Target, a heavy-metal-associated domain-containing protein from Clostridia: MSRRYHVYSLSDPSKAQRIVGEIGKMDGVKKVDISEDLREMDIDADSAEFSAVMDRVVNICNKVSYGCEVKYKFS

Starting antibody Fv, numbered sequentially along each chain: VH: EVKLVESGGGLVQPGGSLKLSCATSGFNFSKATMYWVRQNSEKRLEWVAFILSDEDSNFYADIVKGRFTISRDNAKNTLYLQMSRLKSEDTAMYYCTRMKPPGVINGVWNNLRADWGQGTLVTVSA VL: DIQMTQTTSSLSASLGDRVTISCRASQDIYKYLNWYQQKPDGTVKLLIFYASSLHSGVPSRFSGSGSGTDYSLTISNLEQEDIATYFCQQTDDYPWTFGGGTKLEIL

Predicted structure:
Amino acid sequence: MSRRYHVYSLSDPSKAQRIVGEIGKMDGVKKVDISEDLREMDIDADSAEFSAVMDRVVNICNKVSYGCEVKYKFS
Amino acid sequence: EVKLVESGGGLVQPGGSLKLSCATSGFNFSKATMYWVRQNSEKRLEWVAFILSDEDSNFYADIVKGRFTISRDNAKNTLYLQMSRLKSEDTAMYYCTRMKPPGVINGVWNNLRADWGQGTLVTVSA
Amino acid sequence: DIQMTQTTSSLSASLGDRVTISCRASQDIYKYLNWYQQKPDGTVKLLIFYASSLHSGVPSRFSGSGSGTDYSLTISNLEQEDIATYFCQQTDDYPWTFGGGTKLEIL
């Protein structure tokens, strides 16, 4: 299942790379990518585990880049 | 095809000013994170500045802070570097670059983009 | 800042040879390391990212390895077009820093 999120308060491409690396290691995650402008994140993960995956994604984003948040993109 | 074409380099006296431009085509400039990298006469490469797509988020190497201003015009697909109070150690070839960090698909790193222009030479000499 | 060191500034080899170019970081960079090729005309191209991942369109005779502080680029079966200067770059933390370069000449 693939979902797209708005990314907030991410301005460091090195931290974007670390966020992607940490998420990509997670069980159930098939794809993670942050857009070139650092404003969107694309995640493909197992649908049954998607809520648990996103809880961990939120923690990873804030830990790697303080204040970094992700919110579901409604389009 | 991606093109990055720098211009505006030249010979300038210490304390002088110069504005570099980088004309771009072949990609969505308005969504790109753009960089200036310089290479001195000893061939050492040094990051100078980057600017995010929103035109107001910009970052500088400590050695150029307060003297250089990175900016962009998304309507013209053009990146700029305004240089002021130039010093001899600012003499270098200045490259415009574009980089997208890689993603991960099935545990494999991919989807990286990295493009460099040909450079424009700035010489600061008394 | 993270210092990147390429102790070999110049290297000569023959067509068909295998060469290895070394790069050392002042601290662990967790494989966040790129290799670039700069041709004599000044053209810069990315070869390797994340220490060992080959960039799209780069010949398989190029390979990267390493972890921690020690990294290397290997070029097998050297061709005339491989005459260039090779730079490593860490992308673990800002400011991004480069090695001093290794110039490869083919005899």

The site spans the target's helical face from P13 to G24, its strand from K30 to I34, and the loop residues L10 to D12 and E36 to R39. Heavy-chain CDR-H3 lies along the strand and helix, CDR-H1 and CDR-H2 meet the loops, and the light chain covers the start of the helix. All structures and changes in binding described here come from computation, not experiment.

The first candidate changes heavy-chain F to H at position 50 and P to T at position 102, and is predicted to be damaging. The smaller, more polar histidine only grazes target P13, where phenylalanine packed, while position 102 stays marginal. Heavy-chain K100 and N111 also lose their hydrogen bonds to target I34 and D33, respectively. Poorer packing or a shifted CDR-H3 could be responsible.

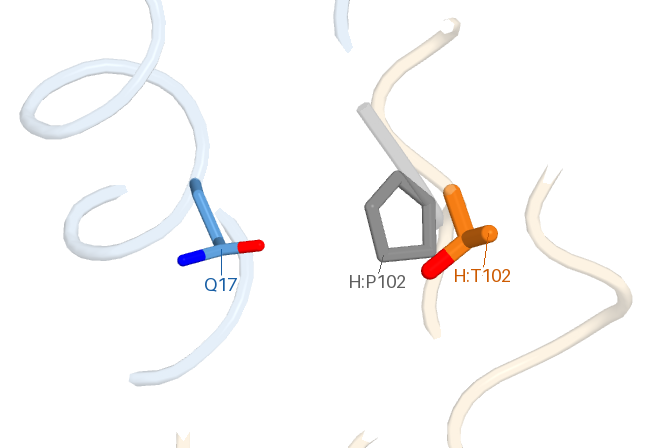
Heavy-chain P to T at position 102 near target Q17, with the old side chain gray, the new one orange and the target blue. Here and below, any dashes link polar atoms that lie close in one sampled model; the text counts only contacts that most of the models share.

Heavy-chain T to K at position 33 with R to N at position 98 is predicted to be severely damaging. Previously, T33 hydrogen-bonded to the backbone of target E36 and R98 formed a salt bridge with its side chain. The variant cannot be placed reliably, so its contacts are unknown, but disturbing this hold on E36 is a plausible cause.

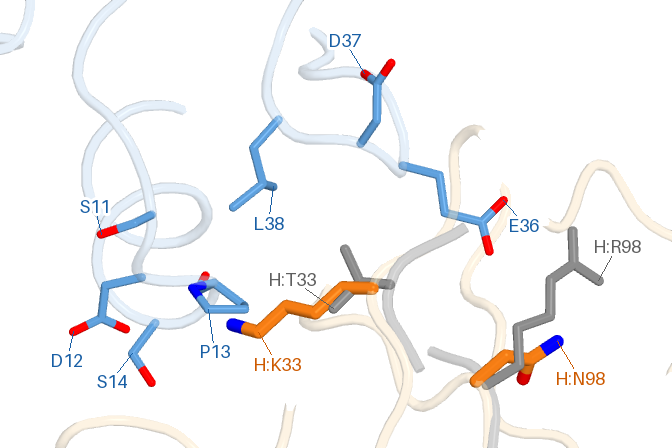
Heavy-chain T to K at position 33 and R to N at position 98, overlaid on the earlier pose near target P13, E36 and D37.

For heavy-chain S to W at position 57 and K to R at position 100, the prediction is strongly damaging. Tryptophan gains packing against target S11. Arginine still lies against target E36 but lacks lysine's salt bridge to D33 and hydrogen bond to the I34 backbone. The links from heavy-chain D54 to target R39 and heavy-chain N111 to target D33 also disappear. Positive charge alone may be insufficient at 100, although the bulky tryptophan could share the blame.

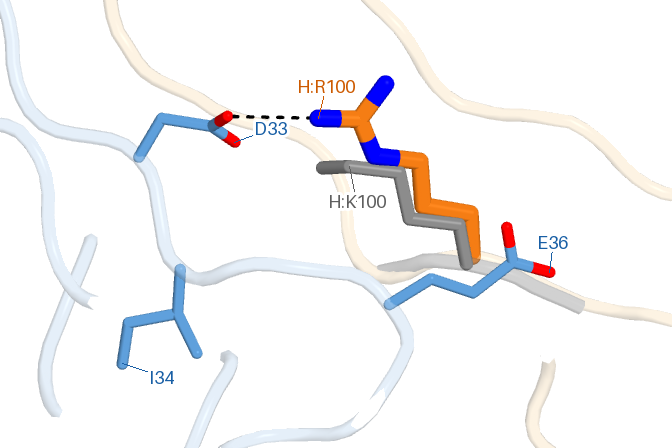
Heavy-chain K to R at position 100, with target D33, I34 and E36.

Changing heavy-chain K to R at position 31 is predicted to be tolerated, leaving binding about the same. Arginine keeps the backbone hydrogen bond and salt bridge to target D37, packs against it, and reaches target E40. The extra charge pairing brings no evident benefit, so K31 stays.

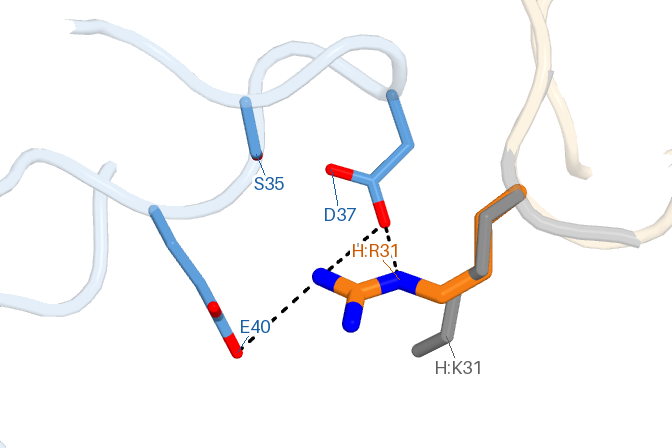
Heavy-chain K to R at position 31, with target S35, D37 and E40.

The next candidate, heavy-chain D to R at position 54 with R to F at position 98, is predicted to be damaging. At 54, a salt bridge with target R39 gives way to neighboring positive charges. Phenylalanine at 98 packs against target E36 but cannot pair with its charge, and heavy-chain K31 loses its salt bridge to target D37. Poorer charge matching probably explains the result.

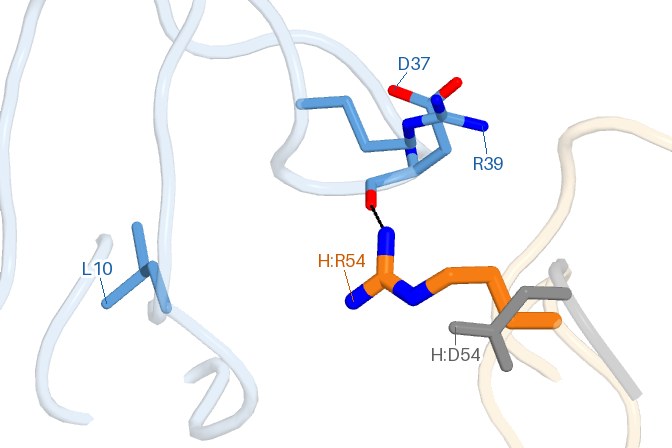
Heavy-chain D to R at position 54, with target L10, D37 and R39.

Together, heavy-chain K to T at position 31 and T to K at position 33 are predicted to be severely damaging. These positions held target D37 and the E36 backbone, and no dependable pose emerges once they change. Both candidates carrying lysine at 33 fare this way, suggesting that a long side chain does not fit there, though that mutation is never tested alone.

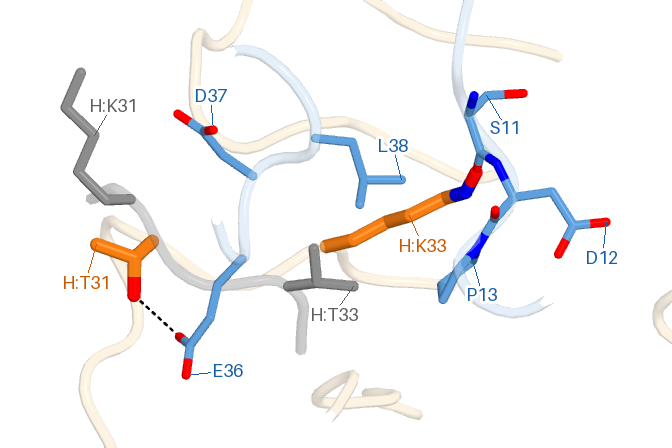
Heavy-chain K to T at position 31 and T to K at position 33, near target P13, E36 and D37.

Light-chain Y to N at position 94, in CDR-L3, is predicted to be tolerated, with no real change. The ring's packing over target D12, P13 and S14 is exchanged for a hydrogen bond to D12. An aromatic residue appears unnecessary here, but the running best keeps its tyrosine.

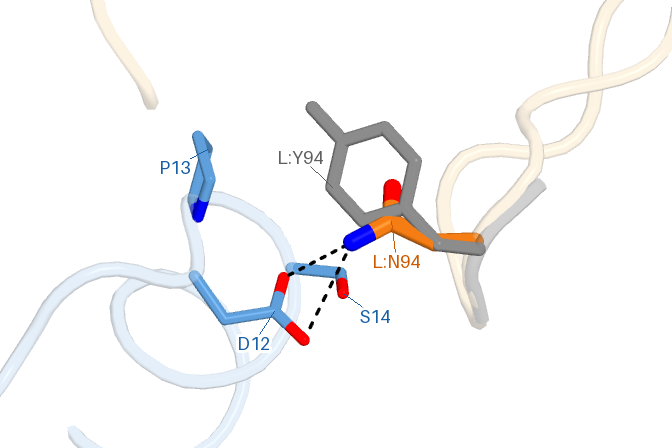
Light-chain Y to N at position 94, with target D12, P13 and S14.

In CDR-H2, heavy-chain S to D at position 53 plus S to Y at position 57 is predicted to be strongly damaging. The serines only brushed target D37 and R39, respectively, yet the variant has no trustworthy pose. Repulsion from D37 or crowding by tyrosine is conceivable, but there are no new contacts to settle it.

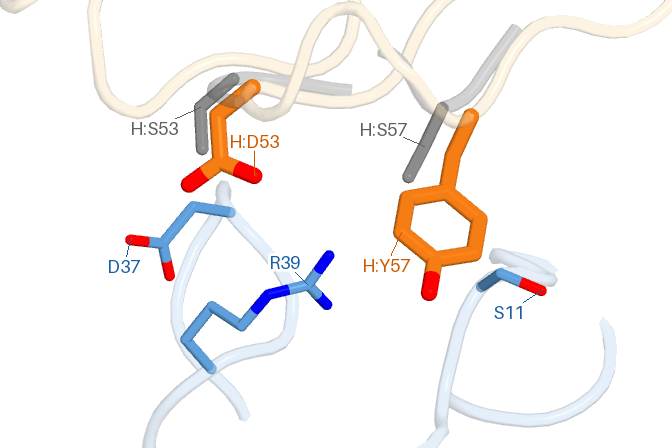
Heavy-chain S to D at position 53 and S to Y at position 57, overlaid on the earlier pose near target S11, D37 and R39.

Pairing heavy-chain P to L at position 102 with light-chain Y to L at position 94 is predicted to be tolerated, without a gain. Leucine at 102 packs against target Q17, which proline scarcely reached, while leucine at 94 keeps packing only on target D12. The changes may offset each other, or both may matter little.

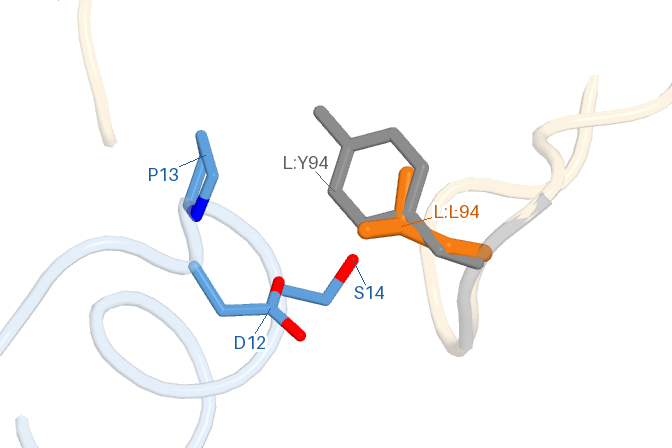
Light-chain Y to L at position 94, with target D12, P13 and S14.

Predicted binding is essentially unchanged by light-chain D to E at position 92, a tolerated mutation. The backbone hydrogen bond and salt bridge to target R18 persist, presumably because the flexible arginine accommodates either acid.

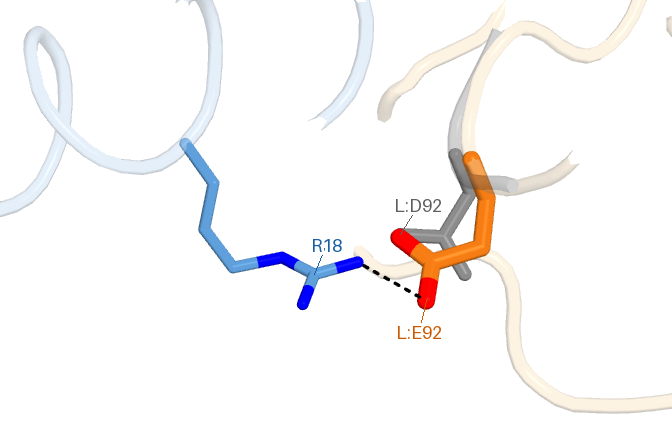
Light-chain D to E at position 92, with target R18.

Light-chain T to M at position 91 is predicted to be advantageous. Threonine's hydrogen bond to target Q17 disappears, as do the backbone bonds to S14 and Q17, and methionine only skims S14. Light-chain W96 gains packing against target S14. The contacts do not readily explain the improvement, though methionine may help seat the neighboring tryptophan. This candidate becomes the running best.

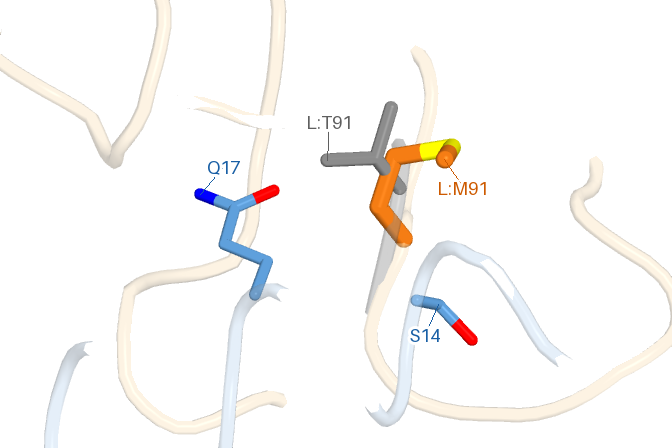
Light-chain T to M at position 91, with target S14 and Q17.

On that background, heavy-chain K to H at position 31 with light-chain Y to N at position 94 is predicted to be tolerated, with little net effect. Histidine trades the salt bridge to target D37 for packing and keeps the backbone hydrogen bond, suggesting that the charge is dispensable. Position 94 is now peripheral with either residue, and heavy-chain R98 gains packing on target E36. Neither mutation is kept.

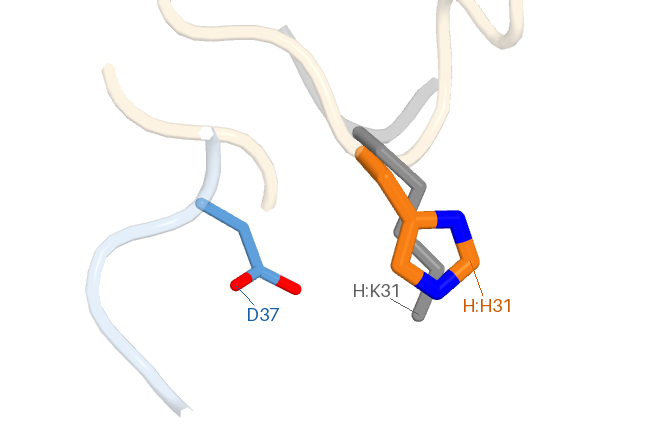
Heavy-chain K to H at position 31, with target D37.

Within CDR-H3, heavy-chain P to I at position 101 and I to V at position 105 are together predicted to be advantageous. Isoleucine packs against target P13, A16 and Q17, which proline only approached, while valine preserves the packing on target K31. Light-chain M91 regains a backbone hydrogen bond to target Q17, although heavy-chain K31 loses its salt bridge and heavy-chain P102 its packing on Q17. Better nonpolar filling against the helix is a likely explanation, but neither mutation is isolated. Both join M91 in the running best.

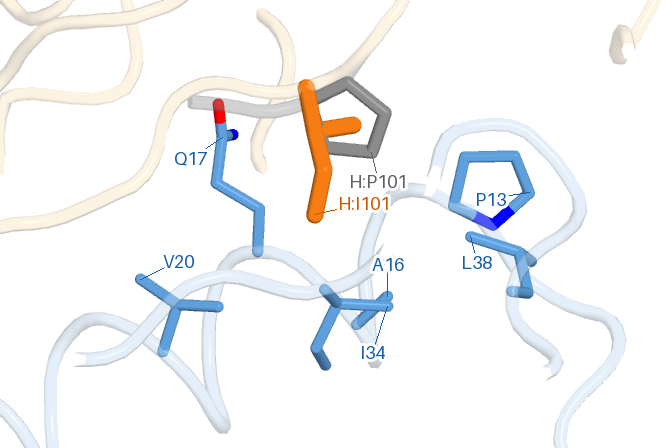
Heavy-chain P to I at position 101, with target residues including P13, A16 and Q17.

Light-chain D to E at position 93 is predicted to be tolerated and makes no appreciable difference. Either acid has only glancing contact with target S14, consistent with a position at the edge of the interface.

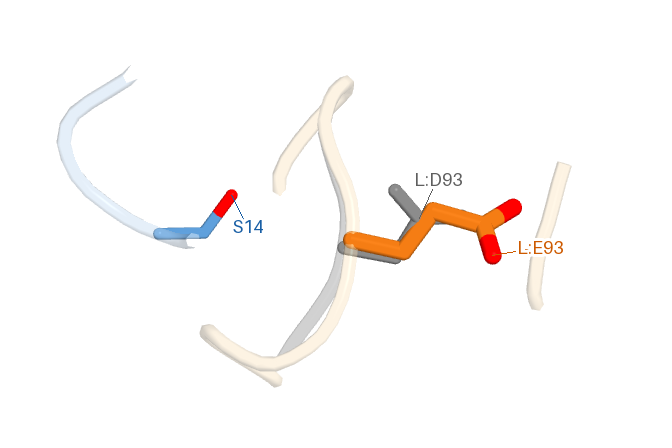
Light-chain D to E at position 93, with target S14.

Heavy-chain P to I at position 102 combined with N to E at position 106 is predicted to be strongly damaging. Position 102 remains marginal, and 106 keeps its backbone hydrogen bond to target K30. The losses lie nearby: heavy-chain K100 releases target D33 and I34, and heavy-chain I101 no longer packs on target A16. A restored heavy-chain K31 salt bridge and renewed light-chain Y94 packing do not compensate, which suggests that the shape of CDR-H3 matters more.

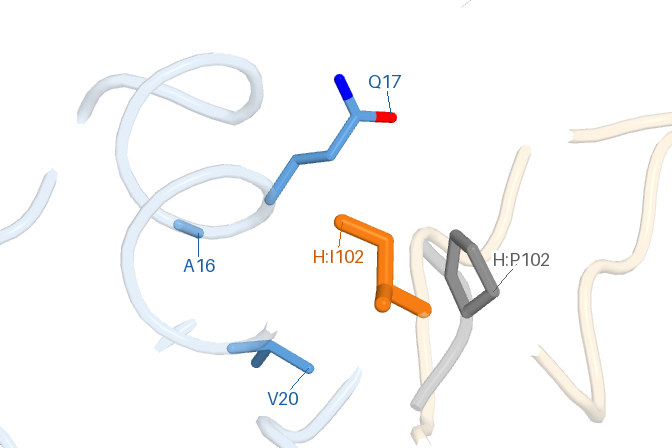
Heavy-chain P to I at position 102, with target A16, Q17 and V20.

With heavy-chain K to L at position 100 and W to L at position 109, the prediction is severely damaging. Leucine at 100 packs on target E36 but cannot make lysine's polar bonds to D33 and I34. Leucine at 109 has no stable contact where tryptophan covered target Q17, V20 and G21. Heavy-chain G103 and N111 also lose hydrogen bonds to target D33. Despite some gains elsewhere, the grip on both strand and helix seems to loosen.

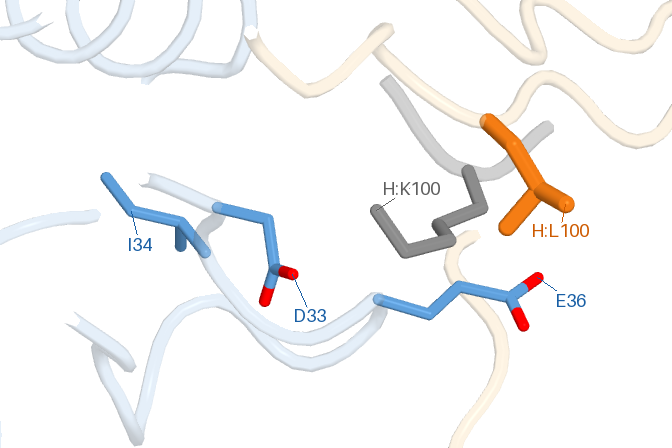
Heavy-chain K to L at position 100, with target D33, I34 and E36.

The best design overall carries light-chain M91 and heavy-chain I101 and V105. It has a confidently modelled interface and is predicted to bind better than the start.

Final sequence: VH: EVKLVESGGGLVQPGGSLKLSCATSGFNFSKATMYWVRQNSEKRLEWVAFILSDEDSNFYADIVKGRFTISRDNAKNTLYLQMSRLKSEDTAMYYCTRMKIPGVVNGVWNNLRADWGQGTLVTVSA VL: DIQMTQTTSSLSASLGDRVTISCRASQDIYKYLNWYQQKPDGTVKLLIFYASSLHSGVPSRFSGSGSGTDYSLTISNLEQEDIATYFCQQMDDYPWTFGGGTKLEIL

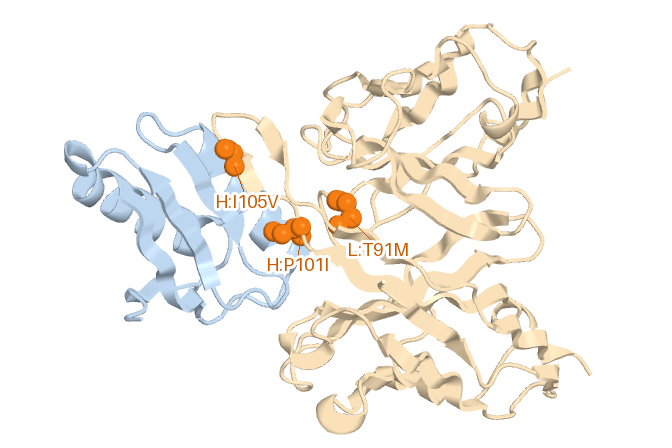
The final complex, with the target pale blue, the binder pale orange and the side chains that differ from the start as orange spheres.

Against this target, the predictions favor a precise polar fit along the strand and acidic loop. That means lysine at heavy-chain 100 for target D33 and I34, supported by heavy-chain N111, with a small hydrogen-bonding residue at heavy-chain 33 and a positive one at 98 for target E36. Target R39 and R18 pair with acids at heavy-chain 54 and light-chain 92. Along the helix, the favored design places nonpolar side chains: heavy-chain F50, I101 and W109, and light-chain W96 with M91 nearby. Heavy-chain 31 and light-chain 94 accept varied residues, and light-chain 92 and 93 take either acid.

The changes to avoid are inferred from paired mutations, so individual blame remains uncertain. The predictions disfavor lysine at heavy-chain 33, aromatic bulk at 57, positive charge at 54, replacing R98 or K100, and CDR-H3 changes that pull K100 away from the target's strand.